# Fitting a minibinder to a TerB family protein

The starting design was a 63-residue minibinder with three helices, and it had no well-defined seat on its target, a bacterial TerB family tellurite resistance protein.

Target sequence: MLDKFFALIADMAGERQETFEAGDYRVAAAALLVHVMTVDGDVAPVELAKLKIILSRGFTLGAHDTELLIEAATNAENEAVDLTTFTAVLVRKLDETERRRIVEMMWSLVLADGEAHEFEEAVVARAADLLGVPQAGAQRPEGV

Starting binder: SLPPSEMRAIEAAARRIQARYARTGRIVLTREELRLVRAYLEENPPYSPDEIRELLDELEAAQ

In silico complex, binder last:
């Protein structure tokens, strides 16, 4: 019952609960999200805030570990040649249900209080294809 | 985000809370420590409003 409290206090103390190495699938997933967020050059503050919430909830991370994950993912995204670097890790380590959740996280990010841009939609669709996620599960969470 | 000086105060408060718990087995926060916990939760916590309320209620009950 108090485990959430002690996790919070450790996070406030700046204690690292996680170490994000290059082969960690969470780094690969976060790198896909960073790529989508940065594909058209500008990053709105609301997109960054949404990214933090999505990663924190998706991987059950405190605020400090979420920042560390974003830093690791940004570095990995900057060094990668293309998305297959990240999707290959995810295909190898995750089942279809877990990969579908990654695609859903990507859609949640691109729909941050507005219309998804064509470039963002194209990146999510390509990532879904590379992850082997059916188009029905890769479409926008909200109806058209 | 919080100013660097407030983040340092938050970190220091967290370490005092940890040390007090290690020494006494009790979760007892000063008024200032509670204020800093609330401030941290409000900035960009991974917790939902319901989770924040639950945590704060548990903290008050533990006093």
């Amino acid at each position: 019952m108090l485990d959430k409290f002690f996790a919070l206090i450790a996070d406030m103390a700046g204690e690292r609960q996680e170490t994000f190495e290059a082969g960690d699938y969470r780094v690969a997933a976060a790198a896909l999200l960073v790529h989508v967020m940065t594909v058209d050059g500008d990053v709105a503050p609301v997109e960054l805030a949404k990214l933090k919430i999505i990663l924190s909830r998706g991987f059950t991370l405190g605020a400090h570990d979420t920042e560390l994950l974003i830093e690791a993912a940004t570095n990995a995204e900057n060094e990668a040649v293309d998305l297959t670097t990240f999707t290959a890790v995810l295909v190898r380590k995750l089942d279809e249900t877990e990969r579908r959740r990654i695609v859903e996280m990507m859609w949640s990010l691109v729909l941050a209080d507005g219309e998804a841009h064509e470039f963002e939609e194209a990146v999510v669709a390509r990532a879904a294809d590379l992850l082997g996620v059916p188009q029905a599960g890769a479409q926008r969470p909200e109806g058209v | 985000s919080l100013p660097p000086s407030e983040m340092r105060a938050i970190e220091a408060a967290a370490r005092r809370i940890q040390a007090r718990y290690a020494r006494t087995g009790r979760i007892v926060l000063t008024r200032e420590e509670l204020r800093l916990v609330r401030a941290y939760l409000e900035e960009n916590p991974p917790y939902s409003p319901d989770e924040i309320r639950e945590l704060l209620d548990e903290l008050e009950a533990a006093q």

All structures and outcomes here were computed, so they are plausible predictions that no measurement has verified. Each variant was built from and compared with the baseline, the best design so far. Residues belong to the binder unless marked as the target's.

## The helical faces and the loop before helix 3

With Glu11Tyr, Gln18Lys and Glu58Phe in place, the binder was predicted to bind about as before. A defined pose did appear: on helix 1, Tyr11 lay against target Ala13 and Lys18 formed a salt bridge with target Glu15, while Phe58 on helix 3 met target Met1, Leu2 and Phe5. These reasonable contacts did not explain the lack of gain, and the baseline stayed.

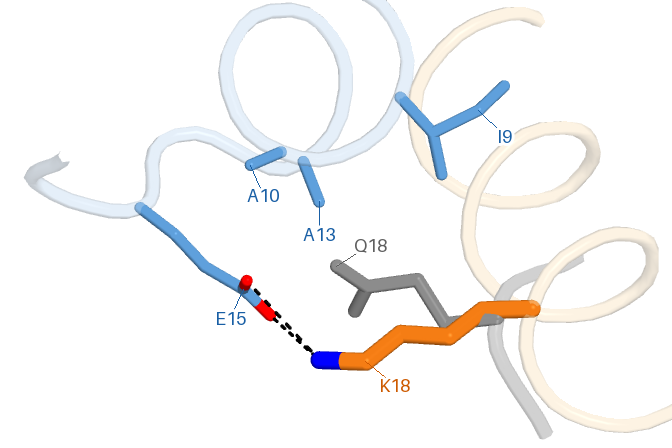
Gln18Lys near target Ala13 and Glu15, with the old side chain gray, the new one orange and target residues blue. Dashes in these pictures mark polar contacts in a single prediction; the text goes by what most predictions agree on, which may be fewer bonds.

Next to the baseline, the Glu11Leu, Tyr40Phe and Ser48Tyr variant was expected to bind about equally well. It made helix 1, helix 2 and the following loop more hydrophobic, yet still found no definite position.

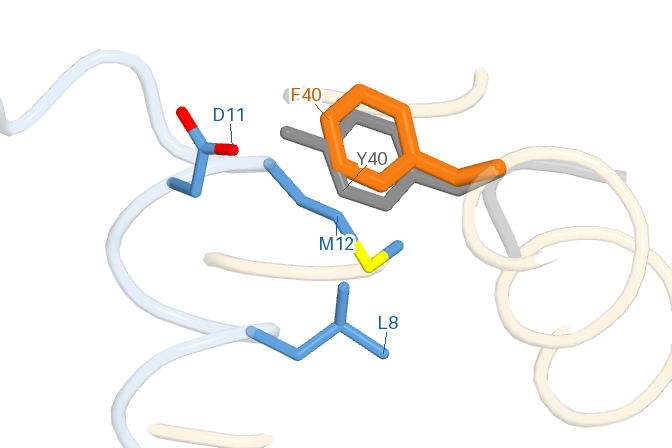
Tyr40Phe near target Leu8, Asp11 and Met12, with the old binder overlaid on the new pose.

With Leu36Trp, Val37Trp and Tyr40Lys, the modelled complex seemed more loosely bound. Helix 2 gained two bulky rings and a charge, but without a reliable pose no contact could be blamed.

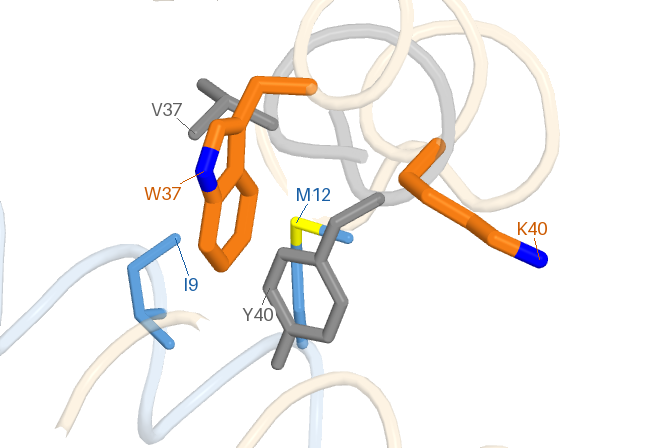
Tyr40Lys and Val37Trp near target Ile9 and Met12, in the new pose.

The Ala14Val, Pro46Ser, Tyr47Asn and Glu54Val variant bound worse, according to the prediction. Valine branches close to the backbone and may have suited helices 1 and 3 poorly, though no settled pose emerged to offer an explanation.

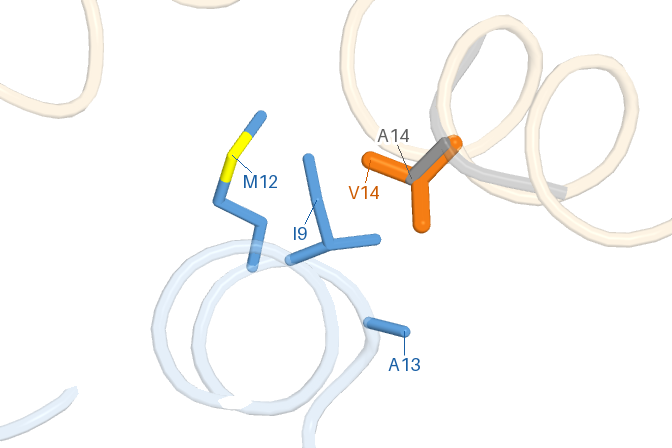
Ala14Val near target Ile9, Met12 and Ala13, in the new pose.

Once Ala14Tyr, Gln18Leu, Leu36Val and Pro46Val were introduced, predicted binding loosened. Despite more hydrophobic surface on helix 1, the binder's placement remained uncertain.

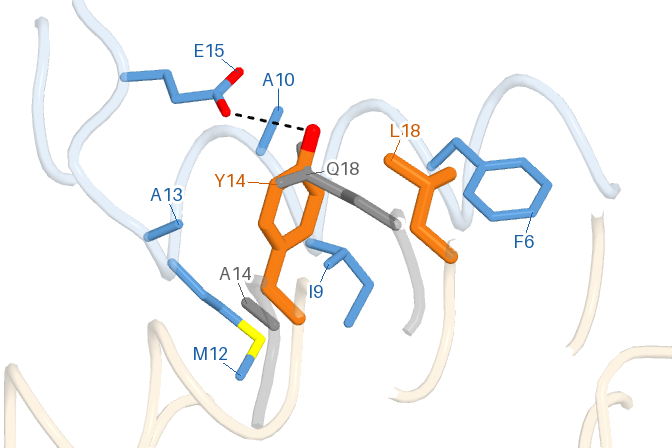
Ala14Tyr and Gln18Leu near target Ile9, Met12, Ala13 and Glu15.

Compared with the baseline, the Pro46Lys, Ser48Pro and Leu55Phe variant was predicted to bind better. It took a defined pose, with Lys46 in the loop resting on target Thr60, Pro48 grazing target Lys4, and Phe55 on helix 3 lying against target Met1, Leu2 and Phe5. A broad aromatic ring plausibly suited that nonpolar patch, although its contribution was not isolated. All three mutations were carried forward.

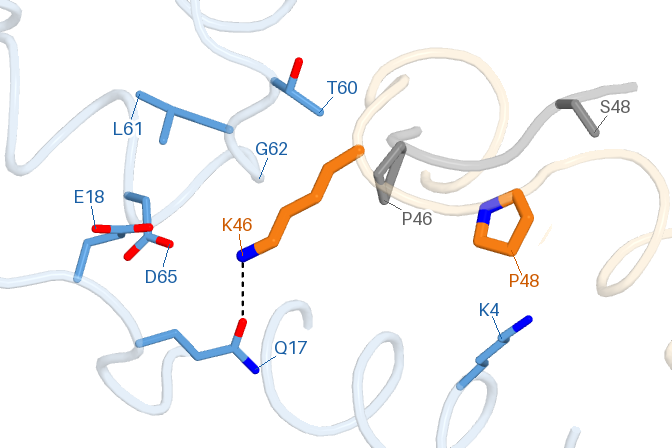
Pro46Lys and Ser48Pro near target Lys4 and Thr60, in the new pose.

## Around target Met12 and Glu98

With Glu11Pro, Leu41Met, Pro49Arg and Glu51Gln, the modelled complex seemed far more tightly bound. Pro49, at the start of helix 3, had lacked a steady partner, whereas Arg49 lay against target Glu98 and made a backbone hydrogen bond with it. Met41 settled onto target Leu8, which Leu41 had only brushed. Conversely, Pro11 just skimmed target Met12 and Ala13, where Glu11 had rested on the latter, and Gln51 gave up Glu51's contact with target Met1 and salt bridge with target Lys4.

The binder also shifted, bringing Ile17 and Leu29 onto target Phe5 and Ile27 onto target Leu2, while Tyr47 and Ile52 lost contacts. The gain may have come from this reseating as a whole, and the variant became the baseline.

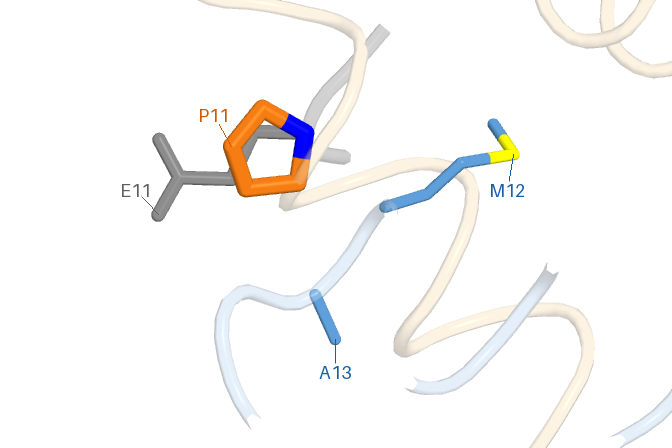
Glu11Pro near target Met12 and Ala13, in the new pose.

The Pro11Thr, Pro45Val and Phe55Tyr variant bound far worse in the prediction. Thr11 gained a hydrogen bond to the backbone of target Met12. However, Pro45 had made a backbone hydrogen bond to target Tyr25 and nestled against target Phe59 and Thr60, while Val45 scarcely reached that threonine. The ring at 55 moved from target Lys4, Phe5 and Leu8 to target Met1, Leu2 and Phe5, and the shifted pose pulled Ile17 off target Phe5 and Met41 off target Leu8. The new contacts apparently could not repay these losses.

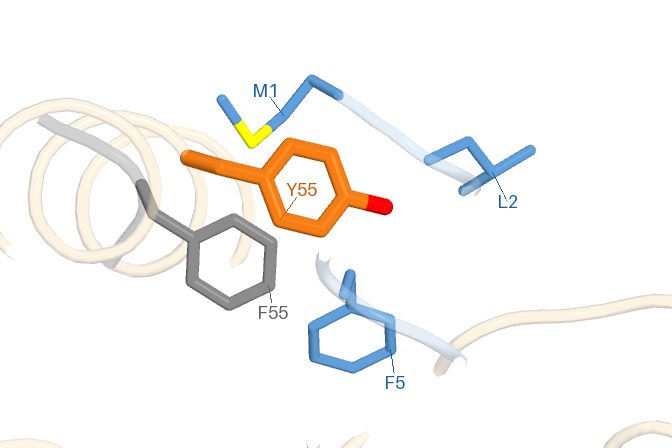
Phe55Tyr near target Met1, Leu2 and Phe5, in the new pose.

## Along the target's N-terminal helix

Once Ala14Lys, Tyr21Thr, Val37Thr and Leu59Lys were introduced, the binder was expected to bind far more loosely, and it lost its defined pose. Ala14 had fitted against target Ile9, Met12 and Ala13, Tyr21 against target Phe6, Val37 against target Met12, and Leu59 against target Phe5. Polar and charged groups are costly to remove from water, so they probably matched this oily surface poorly.

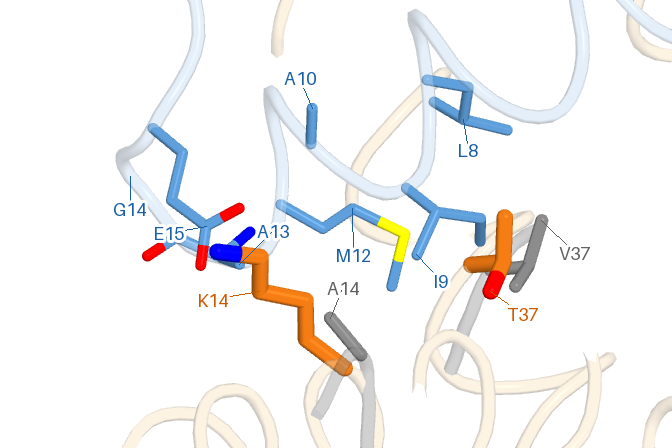
Ala14Lys and Val37Thr near target Ile9, Met12 and Ala13, overlaid on the baseline's pose.

Next to the baseline, the Ile10Ala, Ala14Tyr and Pro45His variant was predicted to bind far worse, with no reliable placement. Alanine shortened a side chain that had touched target Met12, tyrosine may have overfilled the space at 14, and histidine replaced the rigid proline beside target Phe59 and Thr60. Any of these could have contributed.

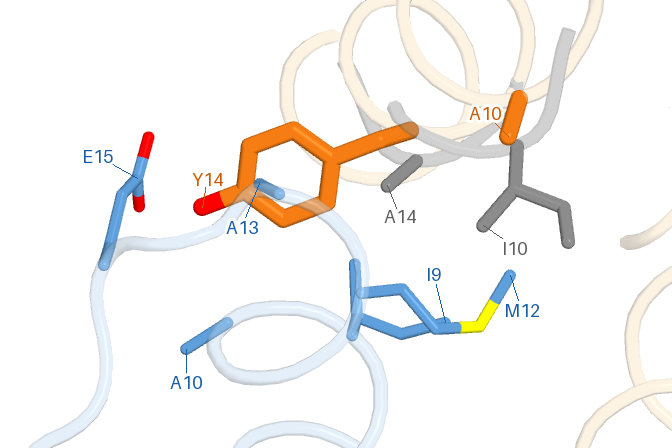
Ala14Tyr and Ile10Ala near target Ile9, Met12 and Ala13, overlaid on the baseline's pose.

With Ile27Trp, Val37Phe, Tyr40Arg and Leu59Met, the computed complex seemed far more loosely bound, and its arrangement became uncertain. Ile27, in the loop after helix 1, had contacted target Leu2, Phe5 and Phe6. Tyr40 had covered target Leu8, Asp11 and Met12 while hydrogen bonding to the aspartate. Larger rings at 27 and 37 may have crowded the interface, and arginine, though able to pair with aspartate, lacks tyrosine's aromatic ring.

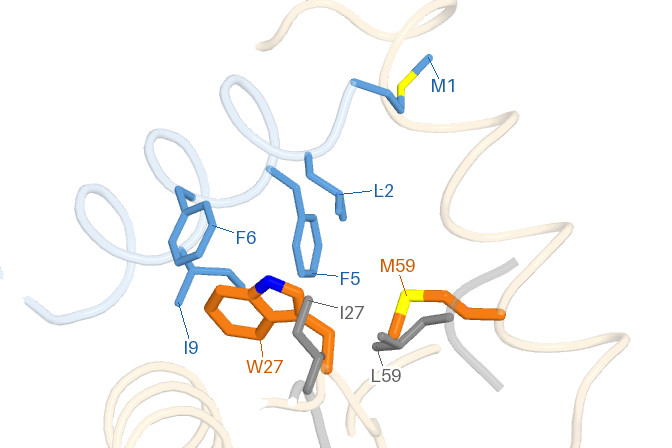
Ile27Trp and Leu59Met near target Leu2, Phe5 and Phe6.

The Ile27Leu, Tyr40Leu and Arg49Glu variant bound far worse, by prediction, and had no settled pose. Leucine at 40 could not supply the hydrogen bond to target Asp11, and glutamate at 49 may have been repelled by target Glu98. The effect of the subtler change at 27 could not be separated from these.

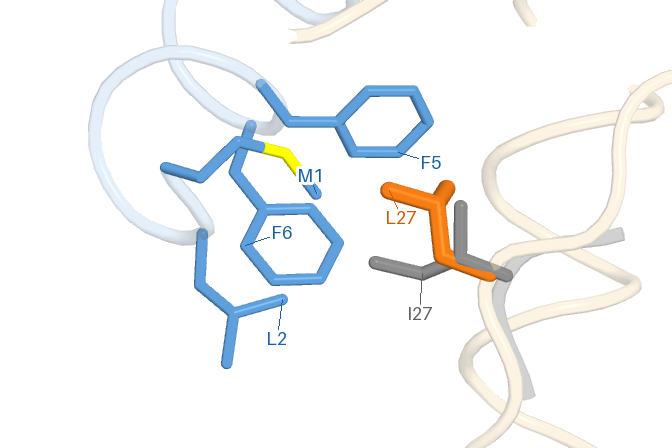
Ile27Leu near target Leu2, Phe5 and Phe6, overlaid on the baseline's pose.

After Ile10Val, Tyr40Leu, Lys46Arg and Pro48Leu, predicted binding was far looser, and the pose was again undefined. Tyr40's ring and hydroxyl were gone, as was Pro48, which had sat against target Tyr25 and Leu94. Arginine at 46 also kept a positive charge where lysine had lain close to target Arg16 and Arg26, presumably relieving no repulsion.

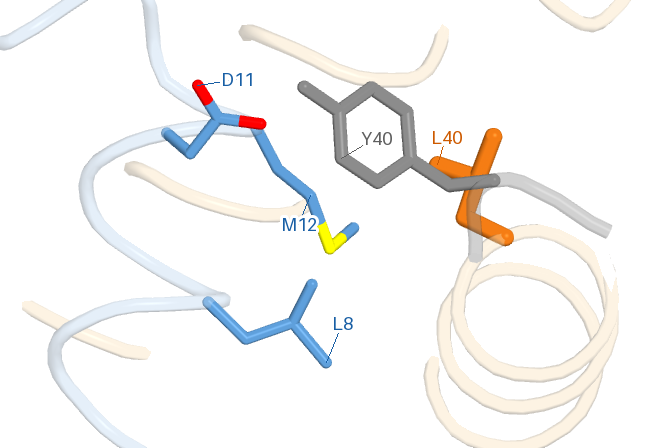
Tyr40Leu near target Leu8, Asp11 and Met12.

## The charged edges of the interface

Against the baseline, the Glu6Met, Ile10Val, Gln18Arg and Glu43Ala variant was predicted to bind better. Arg18 preserved Gln18's contact with target Ile9 and turned its hydrogen bond with target Glu15 into a salt bridge. Val10 still touched target Met12, positions 6 and 43 had no steady partner before or after, and Glu58 gained a salt bridge with target Lys4. Charge pairing may have helped, but Lys18 had bridged to the same glutamate in an earlier variant with no net gain. All four mutations entered the baseline.

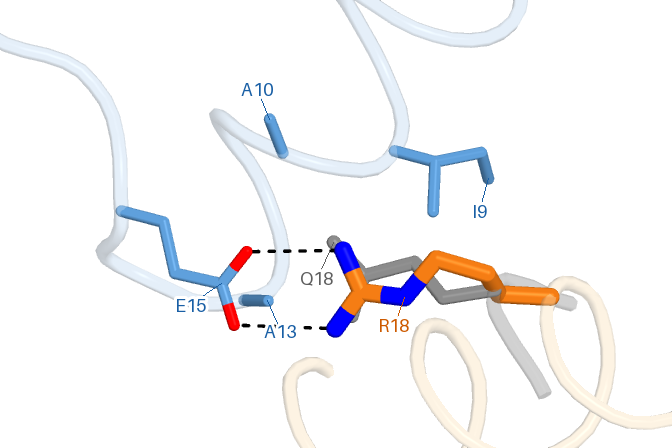
Gln18Arg near target Ile9 and Glu15.

With Tyr40Trp, Pro45Trp and Glu58Met, the modelled complex seemed far more loosely bound and lacked a dependable pose. The replaced residues had made hydrogen bonds to target Asp11 and Tyr25 and the salt bridge with target Lys4. Methionine could not keep that bridge, and the tryptophans may have been too large.

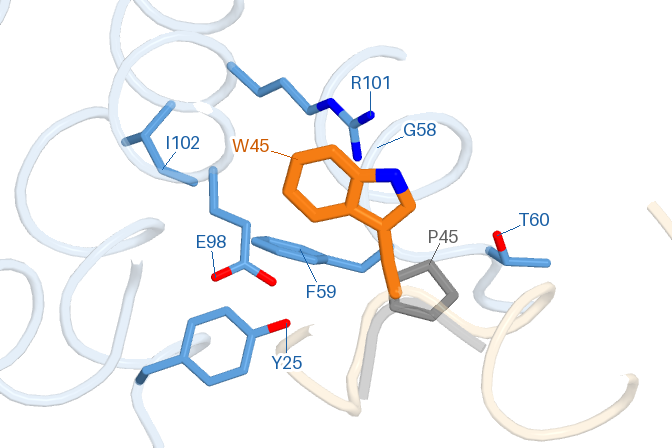
Pro45Trp near target Tyr25, Phe59 and Thr60.

The Pro11Val, Ile17Met and Arg49Asp variant was expected to bind far worse. Val11 rested on target Ala13, but Met17 kept only target Ile9, losing target Phe5. Arg49, although near target Arg101, had paired with target Asp95 and contacted target Glu98; Asp49 paired instead with target Lys4. The binder shifted, and Pro45 lost its hydrogen bond to target Tyr25 and its contact with target Phe59. The charge reversal may have encouraged a poorer seating.

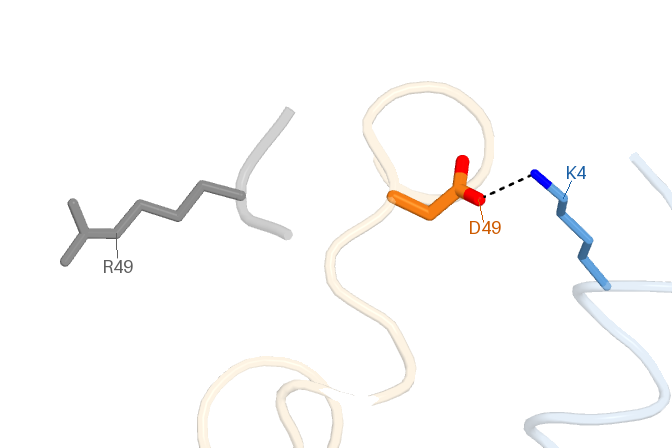
Arg49Asp near target Lys4, in the new pose.

## The whole interface

The best design was the baseline established by Glu6Met, Ile10Val, Gln18Arg and Glu43Ala, which also carried Glu11Pro, Leu41Met, Pro46Lys, Ser48Pro, Pro49Arg, Glu51Gln and Leu55Phe. It had a well-defined interface and was predicted to bind far better than the start.

Final binder: SLPPSMMRAVPAAARRIRARYARTGRIVLTREELRLVRAYMEANPKYPRDQIREFLDELEAAQ

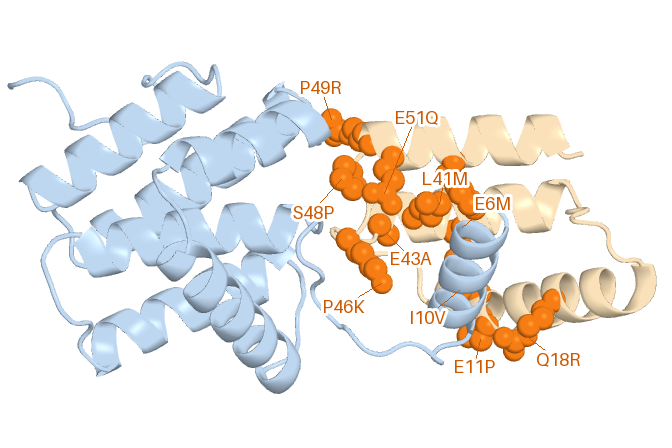
The final complex, with the target pale blue, the binder pale orange and side chains that differ from the start as orange spheres.

The predictions favored a close hydrophobic fit around the target's N-terminal helix. Ile17, Ile27, Leu29, Phe55 and Leu59 gathered around target Phe5, Tyr21 met target Phe6, Met41 met target Leu8, and the compact Val10, Ala14 and Val37 lined target Met12. Tyr40 and Tyr47 each combined packing with a hydrogen bond to target Asp11.

Around that core, they favored prolines at 45 and 48 near target Tyr25, positive side chains at 18 and 49 facing target Glu15 and Asp95, and a negative one at 58 facing target Lys4. They argued against bulk at 14 or 37, polar substitutions in the hydrophobic face, an acid at 49, and replacing Tyr40 or Pro45 once the binder was seated. Because mutations always came in groups, each of these preferences remains an inference.